# Nanobody design against a DUF6504 family protein from Nonomuraea

The chosen site on this target poses a mixed chemical problem. Acids crowd one side of it (E11, E13 and the run D15, D16, D17), while P21 and L22 offer a small greasy patch close by. A binder has to answer the charge and cover the patch at once. The target sequence may be a single domain of the full protein.

Target: MKVVNQLVAVETEADDDAPYPLGRPTTFTWERPGGKRVYRVREILGSWATSRLWWTDNLPHDAPLDIWHYRLEAQSPQGSGVLVLTLDVARQEWRLTGFED

The binder is a nanobody, numbered here sequentially along its chain rather than by an antibody scheme.

Starting design: QVQLQESGGGLEQAGDSLRLSCAASGLTSSKYVAGWFRQAPGKEREFVAYINSNGRFTYYTNSVKGRFTISRDNAKNTVYLQMNSLKPEDTAVYYCARTRRLLNITAPSSYTYWGQGTQVTVSS

Computed backbone of the complex, before any changes:
């Protein structure tokens, strides 16, 4: 797993699956020095939620502290791969955080 | 054909409550996310609230948190906005919107279908 940290725009599709607060990710663009790569999500291999630690940890949290992680197989014209997106639910920010060869 | 119809707008005094409804036809409600937007005279349409397709996740603009509640009844193809503790700043035309494909929940351009709006006026 190679680590990156890039804000990305992610298109989603509405889905009645319970774990997808903003819908299922379908398309995103990885901006690289050599140009943009547009990825289409082929399969979600796994998804999970973690919580940001708040310094007053006696607050449980169903709160907007959730970070959702998506390990997914996606394809671009330059090739396919396994990538990791994160969604900061509170900020509505998607990030590309990793990829595998 | 997809149609969205807002109802429930009116003239209220500050501190009052009001419930807006948005009935949909021509779509299966459980396959769409929904949002409420509002537009005051001379201003751009702004995000108010979002609800996902099964109703388990909601999100609000900061100025309405704790006062407004979005909900949905998929059996009735209807989305609601309960507006409590109304303020003069809440005066606007309120629009409901729905989409299946979503890029940004706060951007009007992300939503495919729109109602015609309902006026909410809050006086001091």
């Amino acid at each position: 797993m190679k680590v990156v940290n890039q804000l990305v725009a992610v298109e989603t599709e509405a889905d009645d699956d319970a774990p997808y607060p903003l819908g299922r990710p379908t398309t995103f663009t990885w901006e690289r020095p050599g140009g943009k790569r547009v990825y289409r999500v082929r399969e979600i291999l796994g998804s999970w939620a973690t919580s940001r630690l708040w310094w007053t940890d006696n607050l449980p949290h169903d709160a907007p502290l959730d970070i959702w992680h998506y390990r997914l197989e996606a394809q671009s014209p330059q090739g396919s791969g396994v990538l990791v997106l994160t969604l900061d639910v509170a900020r509505q920010e998607w990030r590309l955080t990793g990829f595998e060869d | 054909q997809v149609q969205l119809q807002e109802s429930g707008g009116g003239l209220e005094q500050a501190g009052d409550s009001l419930r807006l409804s948005c009935a949909a036809s021509g779509l299966t409600s459980s396959k769409y996310v929904a949002g409420w937007f509002r537009q005051a005279p001379g201003k751009e349409r702004e995000f108010v609230a979002y609800i996902n397709s099964n109703g388990r996740f909601t999100y609000y603009t900061n100025s309405v948190k704790g006062r407004f509640t979005i909900s949905r009844d998929n059996a009735k193809n209807t989305v609601y906005l309960q507006m409590n503790s109304l303020k003069p700043e809440d005066t606007a035309v309120y629009y409901c919107a729905r989409t299946r494909r979503l890029l940004n929940i706060t951007a009007p351009s992300s939503y495919t279908y729109w109602g015609q709006g309902t006026q909410v006026t809050v006086s001091s």

In the starting model, the binder's R100 pairs with E13 of the target, and its Y50 and F57 cover P21 and L22. Everything below, structures and outcomes alike, is computed; nothing has been measured at the bench.

Variant 1. V33D+S53N edits the first two binding loops of the starting design. V33 packs against the target's A14, and the S53 side chain hydrogen-bonds to the backbone of D15. Within the binder, this change is predicted to decrease affinity for the target by a wide margin, so the starting design stays in place. The model gives no reliable placement, so no new contacts can be read. A likely factor is D33, which brings negative charge towards an acidic surface.

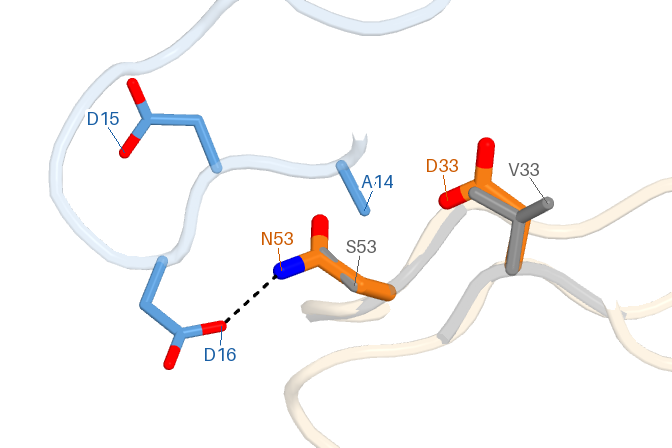
Close-up of V33D and S53N near the target's A14, D15 and D16, with the old side chains gray, the new ones orange and the target blue. Dashes in these pictures mark polar contacts in a single prediction; the description keeps to bonds found in a majority of the models.

Variant 2. R101T+L102A edits the third loop. R101 only comes near E11, T12 and E13, while the backbone of L102 hydrogen-bonds to T12. Carrying these edits, the binder is expected to be badly impaired in binding relative to the best design so far, which is kept. Its pose is too uncertain to list contacts. The pair probably costs both a positive charge near acids and greasy bulk.

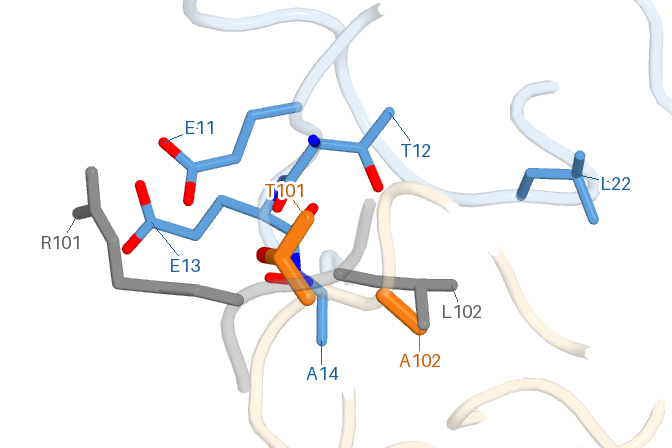
R101T and L102A, laid onto the earlier design's pose, beside E11, T12 and E13.

Variant 3. R101L+L102H returns to the same two residues, with the same starting contacts. In the event of this double edit, affinity for the target will probably decrease sharply, and the edits are dropped. Again the modelled interface cannot be trusted in detail. R101L also removes a positive charge facing E11 and E13, a plausible cost, though L102H may contribute.

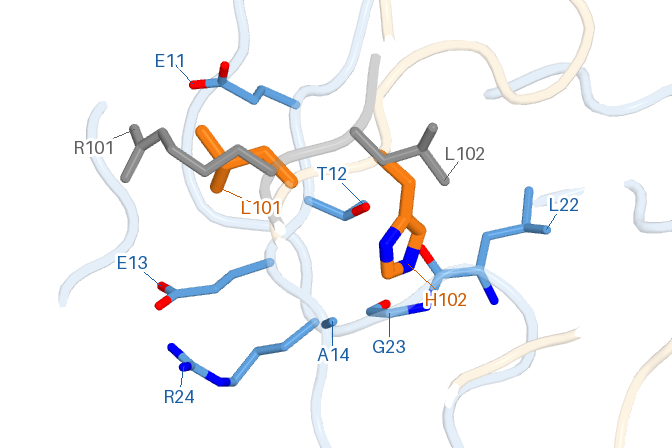
R101L and L102H, laid onto the earlier design's pose, beside E11, T12, E13 and A14.

Variant 4. S110T changes a third-loop residue that has no steady contact with the target. The affinity of this variant, set against the best design so far, is predicted to come out ahead, and S110T is carried forward. T110 still does not touch the target. Elsewhere, L102 now packs on E13 and A14 but loses one of its backbone hydrogen bonds to T12. Any benefit is therefore indirect, and the contacts do not settle how it arises.

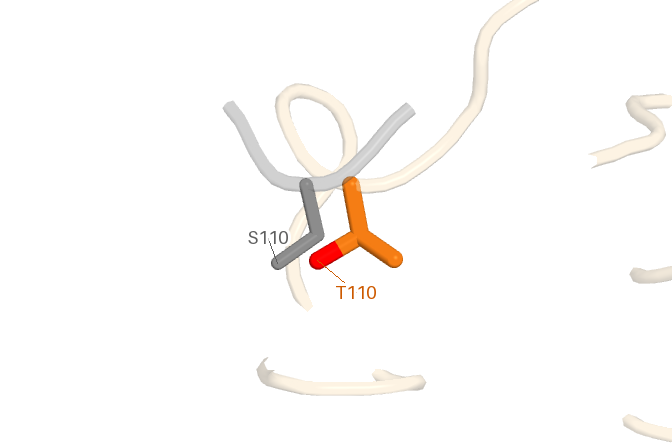
Close-up of S110T, where no target residue is close enough to be drawn.

Variant 5. N52S+L102I+T112D spans the second and third loops. The N52 side chain hydrogen-bonds to the backbone of Y20, L102 packs on E13 and A14 and shares a backbone pairing with T12, and T112 touches nothing on the target. The triple edit is likely, relative to the best design so far, beneficial for binding the target, and all three edits are carried forward. S52 merely sits near P21, I102 keeps T12 and A14 but not E13, and D112 stays clear of the target. These contacts do not explain the gain, nor show which edit brings it.

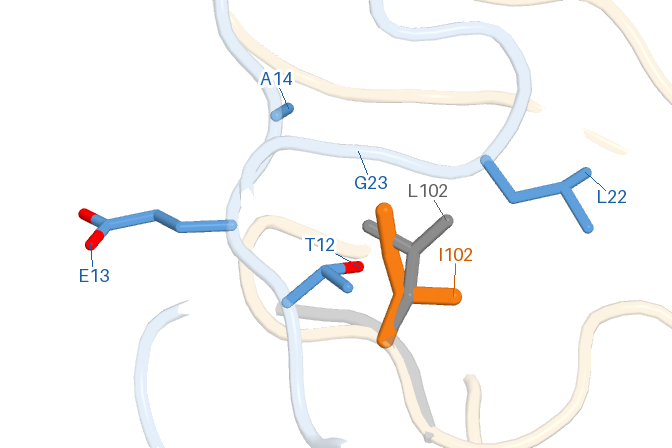
Close-up of L102I beside T12, E13 and A14.

Variant 6. S52D is a single edit in the second loop, where S52 lies near P21 with little real contact. For the binder carrying it, association with the target is predicted to be strongly disfavored relative to the best design so far, which is retained. D52 comes near Y20 and P21 without a firm contact to either. A small, uncharged side chain probably suits this spot better than a charged one.

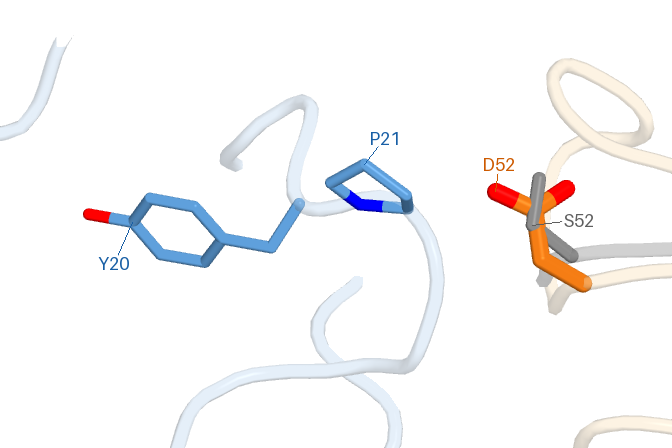
Close-up of S52D beside Y20 and P21.

Variant 7. F57K+Y59S+I105T replaces three larger side chains. F57 packs on P21, the Y59 side chain hydrogen-bonds to the backbone of A90, and I105 packs on L22 and Q92. Within the binder, this change is predicted to decrease affinity for the target greatly, and none of it is kept. No dependable pose emerges. The likely reason is the joint loss of aromatic and greasy surface, with no way to rank the three.

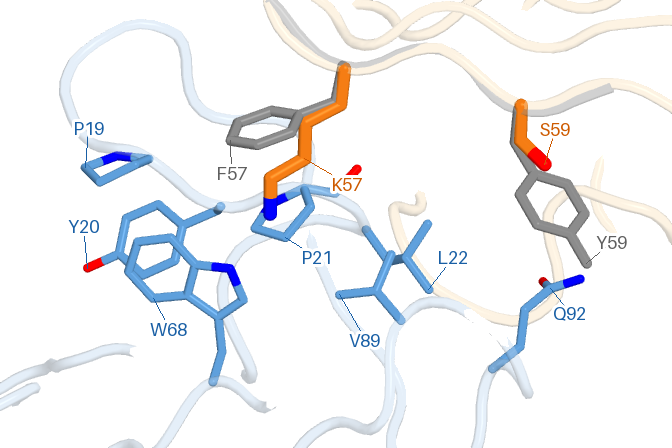
F57K and Y59S, laid onto the earlier design's pose, beside P21, L22 and Q92.

Variant 8. Y32S+S53G+R101K touches all three loops. Y32 lies near A14, S53 hydrogen-bonds to D16, and R101 forms a salt bridge with E11. Carrying these edits, the binder is expected to be severely impaired in binding against the best design so far, which stands. S32 remains only near A14, G53 loses its contact, and K101 approaches the acids without a salt bridge. R100 also lets go of E13. Weaker charge pairing is a reasonable explanation, but the edits are not separated.

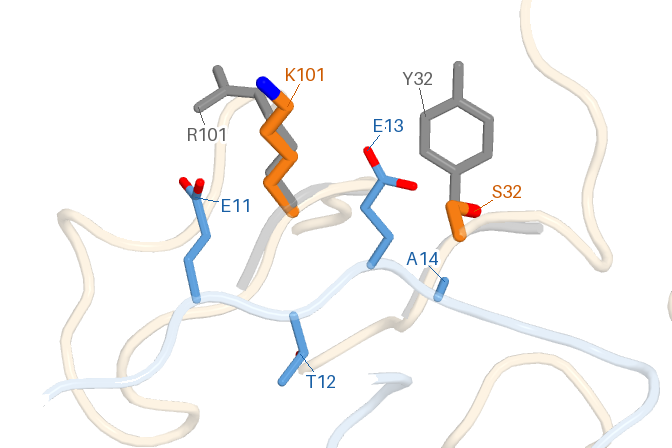
Close-up of Y32S and R101K beside E11, E13 and A14.

Variant 9. Y59F+I102F+L103N mixes second- and third-loop edits. The Y59 side chain hydrogen-bonds to the backbone of A90, I102 pairs with the backbone of T12 and packs on A14, and L103 sits near V10 and E11. In the event of this triple edit, affinity for the target will probably drop far, and the previous best remains. The model cannot place the interface with confidence. F59 lacks the hydroxyl that Y59 uses, which may be part of the cost.

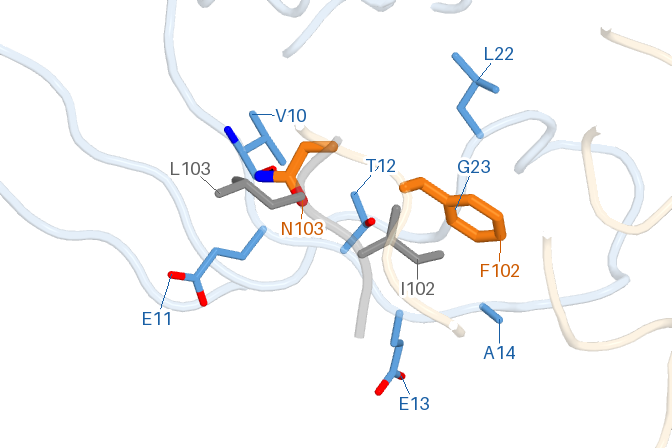
Close-up of I102F and L103N beside V10, E11, T12 and A14.

Variant 10. F57L is a single edit at the residue that packs on P21. The affinity of this variant, set against the best design so far, is predicted to come out far behind, so F57 stays. L57 still packs on P21 and adds L22 and V89. Since greasy contact is not lost, the missing aromatic ring is the likelier reason.

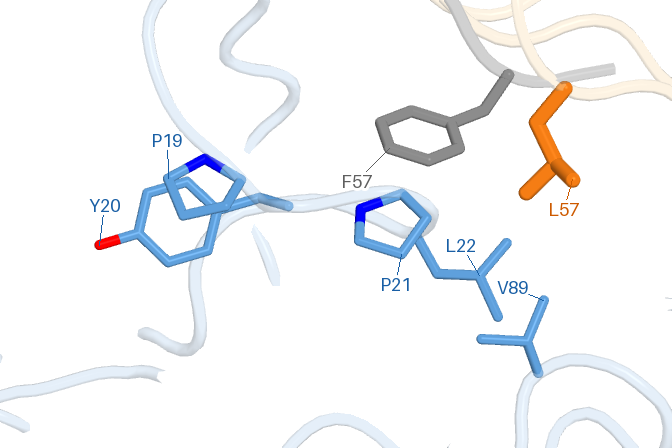
Close-up of F57L beside P21, L22 and V89.

Variant 11. S53A+I102L edits two contact residues. S53 hydrogen-bonds to D16, while I102 packs on A14 and pairs with the backbone of T12. The double edit is likely, relative to the best design so far, detrimental to binding the target, and it is not adopted. A53 can only pack on D16, L102 keeps T12 but shifts its packing to E13, and R100 loses its salt bridge with E13. Fewer polar links to the acids may explain the drop, whichever edit causes it.

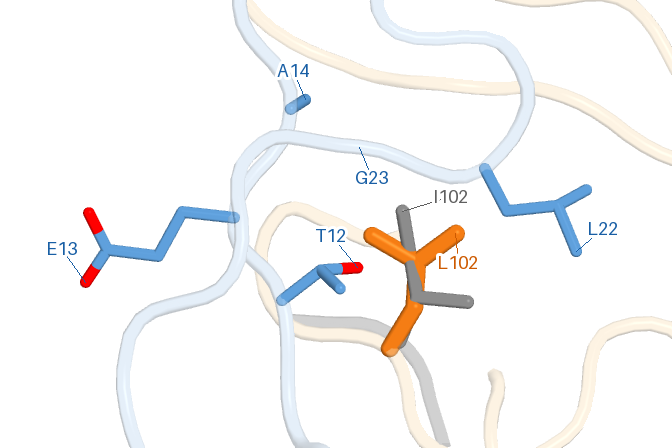
Close-up of I102L beside T12, E13 and A14.

Variant 12. L103F+T106F adds two aromatic rings to the third loop. L103 lies near V10 and E11, and T106 near Q92. For the binder carrying both, association with the target is predicted to be disfavored relative to the best design so far, which is unchanged. F106 packs on Q92, F57 reaches W68, and Y59 reaches L22 and P64. However, R100 loses its salt bridge with E13 and I105 its packing on Q92. The extra packing apparently does not repay those losses.

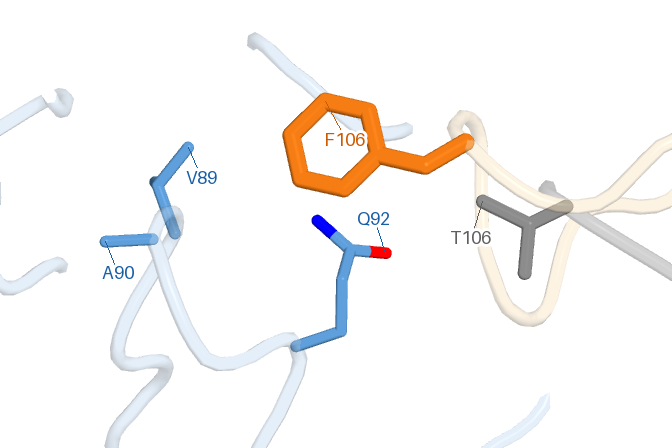
Close-up of T106F beside V89, A90 and Q92.

Variant 13. S53P+R56G+L103Y combines two second-loop edits with one in the third. S53 hydrogen-bonds to D16, R56 has no steady contact, and L103 sits near V10 and E11. Within the binder, this change is predicted to decrease affinity for the target heavily, and it goes no further. The resulting pose is unreliable. P53 has no hydroxyl to offer D16, a probable but not isolated loss.

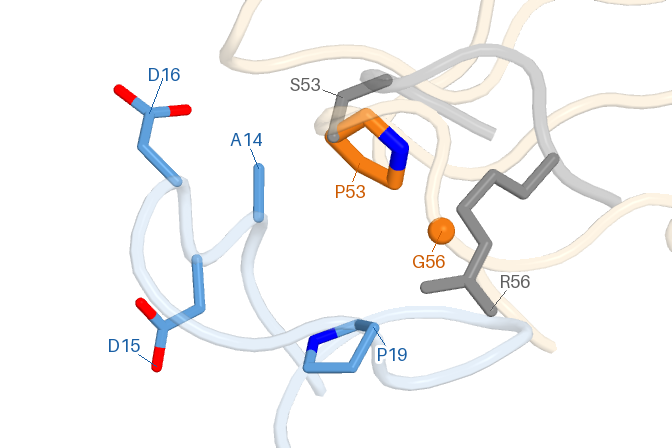
Close-up of S53P and R56G near A14, D15 and D16.

Variant 14. K31R+Y32F+V33G rewrites a stretch of the first loop. All three residues lie near A14, and K31 also near D16, without firm contacts. Carrying these edits, the binder is expected to be much impaired in binding relative to the best design so far, which is kept. No interface can be read with confidence. K31R preserves the positive charge, so the loss of V33's side chain is one possible reason among several.

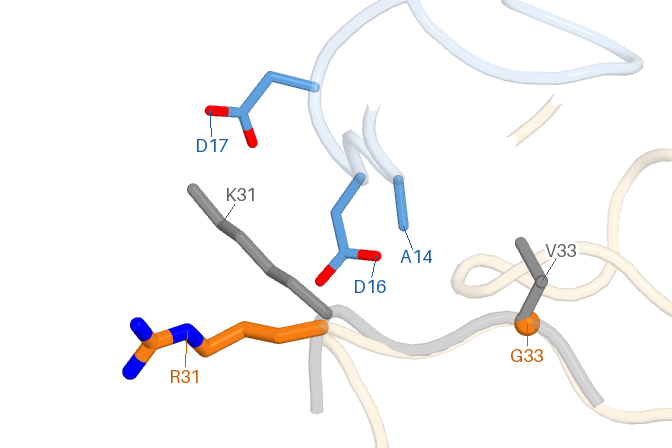
K31R and V33G, laid onto the earlier design's pose, near A14 and D16.

Variant 15. Y50V is a single second-loop edit. The Y50 side chain hydrogen-bonds to the backbone of P21 and packs on L22. In the event of Y50V, affinity for the target will probably decrease steeply, so the tyrosine stays. The model finds no firm placement. Valine has neither the hydroxyl nor the ring, which fits the loss.

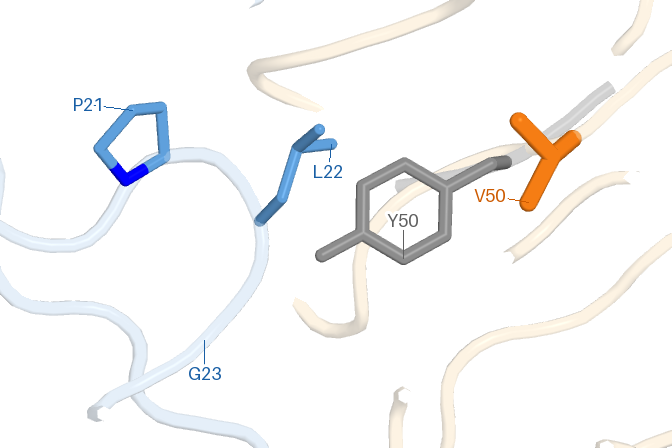
Close-up of Y50V beside P21 and L22.

Variant 16. S30L+F57W pairs a first-loop edit with one at the P21 contact. S30 hydrogen-bonds to D16, and F57 packs on P21. The affinity of this variant, set against the best design so far, is predicted to come out behind, and neither edit is kept. W57 still packs on P21, adds W68 and hydrogen-bonds to the backbone of A18. L30 only lies near D16, K31 packs on D16, and R100 loses E13. Trading polar links to acids for packing probably costs more than it gives.

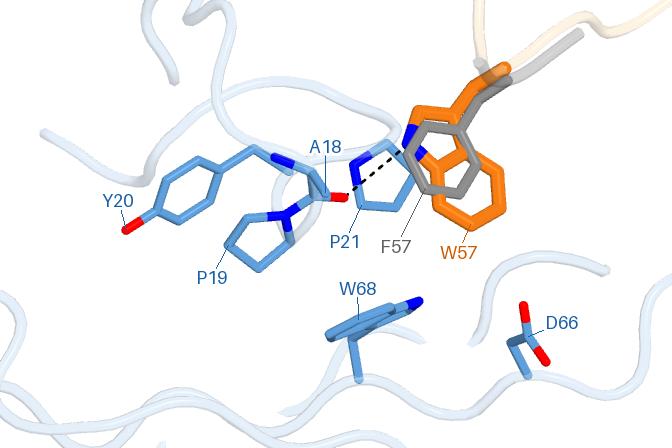
Close-up of F57W beside A18, P21 and W68.

Variant 17. S52K revisits the serine near P21, now with a positive charge. The edit is likely, relative to the best design so far, highly detrimental to binding the target, and S52 remains. Its pose is not trustworthy. Opposite charge to the nearby acids does not rescue it, so a long, charged side chain probably does not fit here.

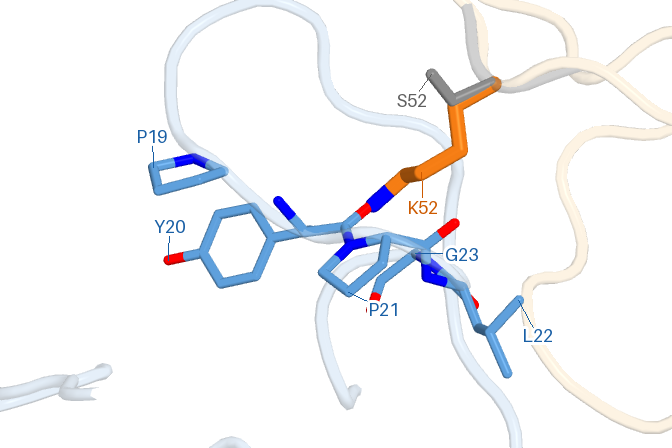
S52K, laid onto the earlier design's pose, beside Y20, P21 and L22.

Variant 18. N54Y+F57Y places two tyrosines in the second loop. The N54 side chain hydrogen-bonds to the backbone of D16, and F57 packs on P21. For the binder carrying both, association with the target is predicted to be favored over the best design so far, and both edits are carried forward. Y54 packs on D16 and D17, and its backbone hydrogen-bonds to D17. Y57 packs on D17 and P21 and hydrogen-bonds to D66. Tyrosine probably suits this mixed surface because it joins a ring to a polar hydroxyl, though the two edits are not separated.

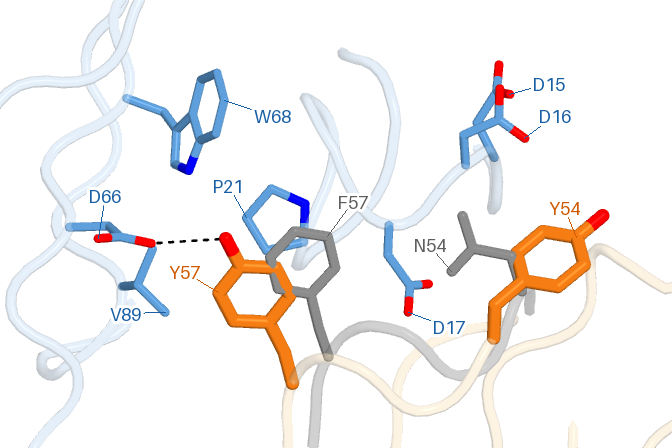
Close-up of N54Y and F57Y beside D16, D17, P21 and D66.

Variant 19. K31D reverses the charge of a first-loop residue that now packs on D15 and forms salt bridges with D15 and D16. Within the binder, this change is predicted to decrease affinity for the target profoundly, and K31 is kept. No credible pose results. An acid facing acids should repel, where lysine attracts.

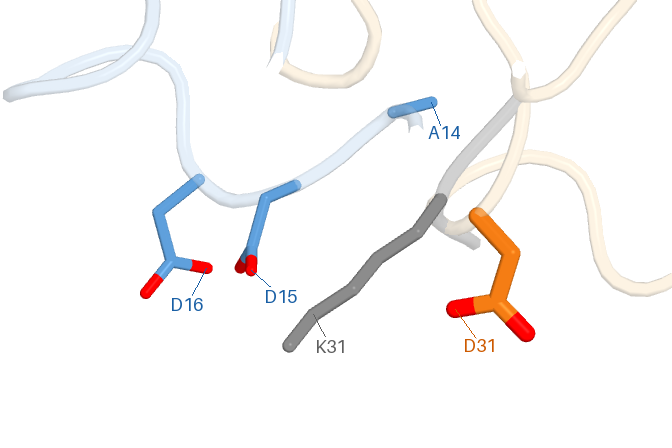
K31D, laid onto the earlier design's pose, near A14, D15 and D16.

The overall best is variant 18, which carries S110T, N52S, L102I, T112D, N54Y and F57Y. It is predicted to bind far better than the starting design.

Final design: QVQLQESGGGLEQAGDSLRLSCAASGLTSSKYVAGWFRQAPGKEREFVAYISSYGRYTYYTNSVKGRFTISRDNAKNTVYLQMNSLKPEDTAVYYCARTRRILNITAPSTYDYWGQGTQVTVSS

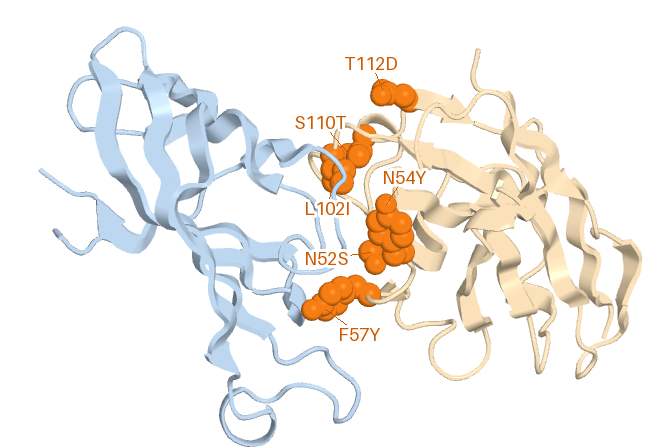
The whole final complex, with the target pale blue, the binder pale orange and the side chains that differ from the start shown as orange spheres.

## What this target wants from a binder

The predictions favor positive charge facing the acids. In the final model, K31 pairs with D15 and D16, R100 with E13, and R101 with E11. K31D alone is very costly. Every edit at R101 also fares badly, even R101K, but always alongside others. R100 is never edited, so its role rests on its contacts.

Around P21 and L22, the predictions favor aromatic side chains that can also hydrogen-bond. Y50 is supported by a single edit, Y50V. At position 57, the ring matters, since leucine alone is much worse; tyrosine appears in the best design, but only together with Y54. Y59 and I105 add contacts at Q92, with less certain evidence.

Position 52 favors a small, neutral serine over either charge. At position 53, serine reaches the acidic run, and each replacement tried there does worse, always in company. V33 and I102 look best left as modest greasy residues near A14, again without isolated proof.

What to avoid is acid facing the acidic run, loss of the ring at 50 or 57, and added packing that comes at the expense of the R100 salt bridge. S110T is a reminder that a residue away from the interface can matter too, for reasons the contacts leave open.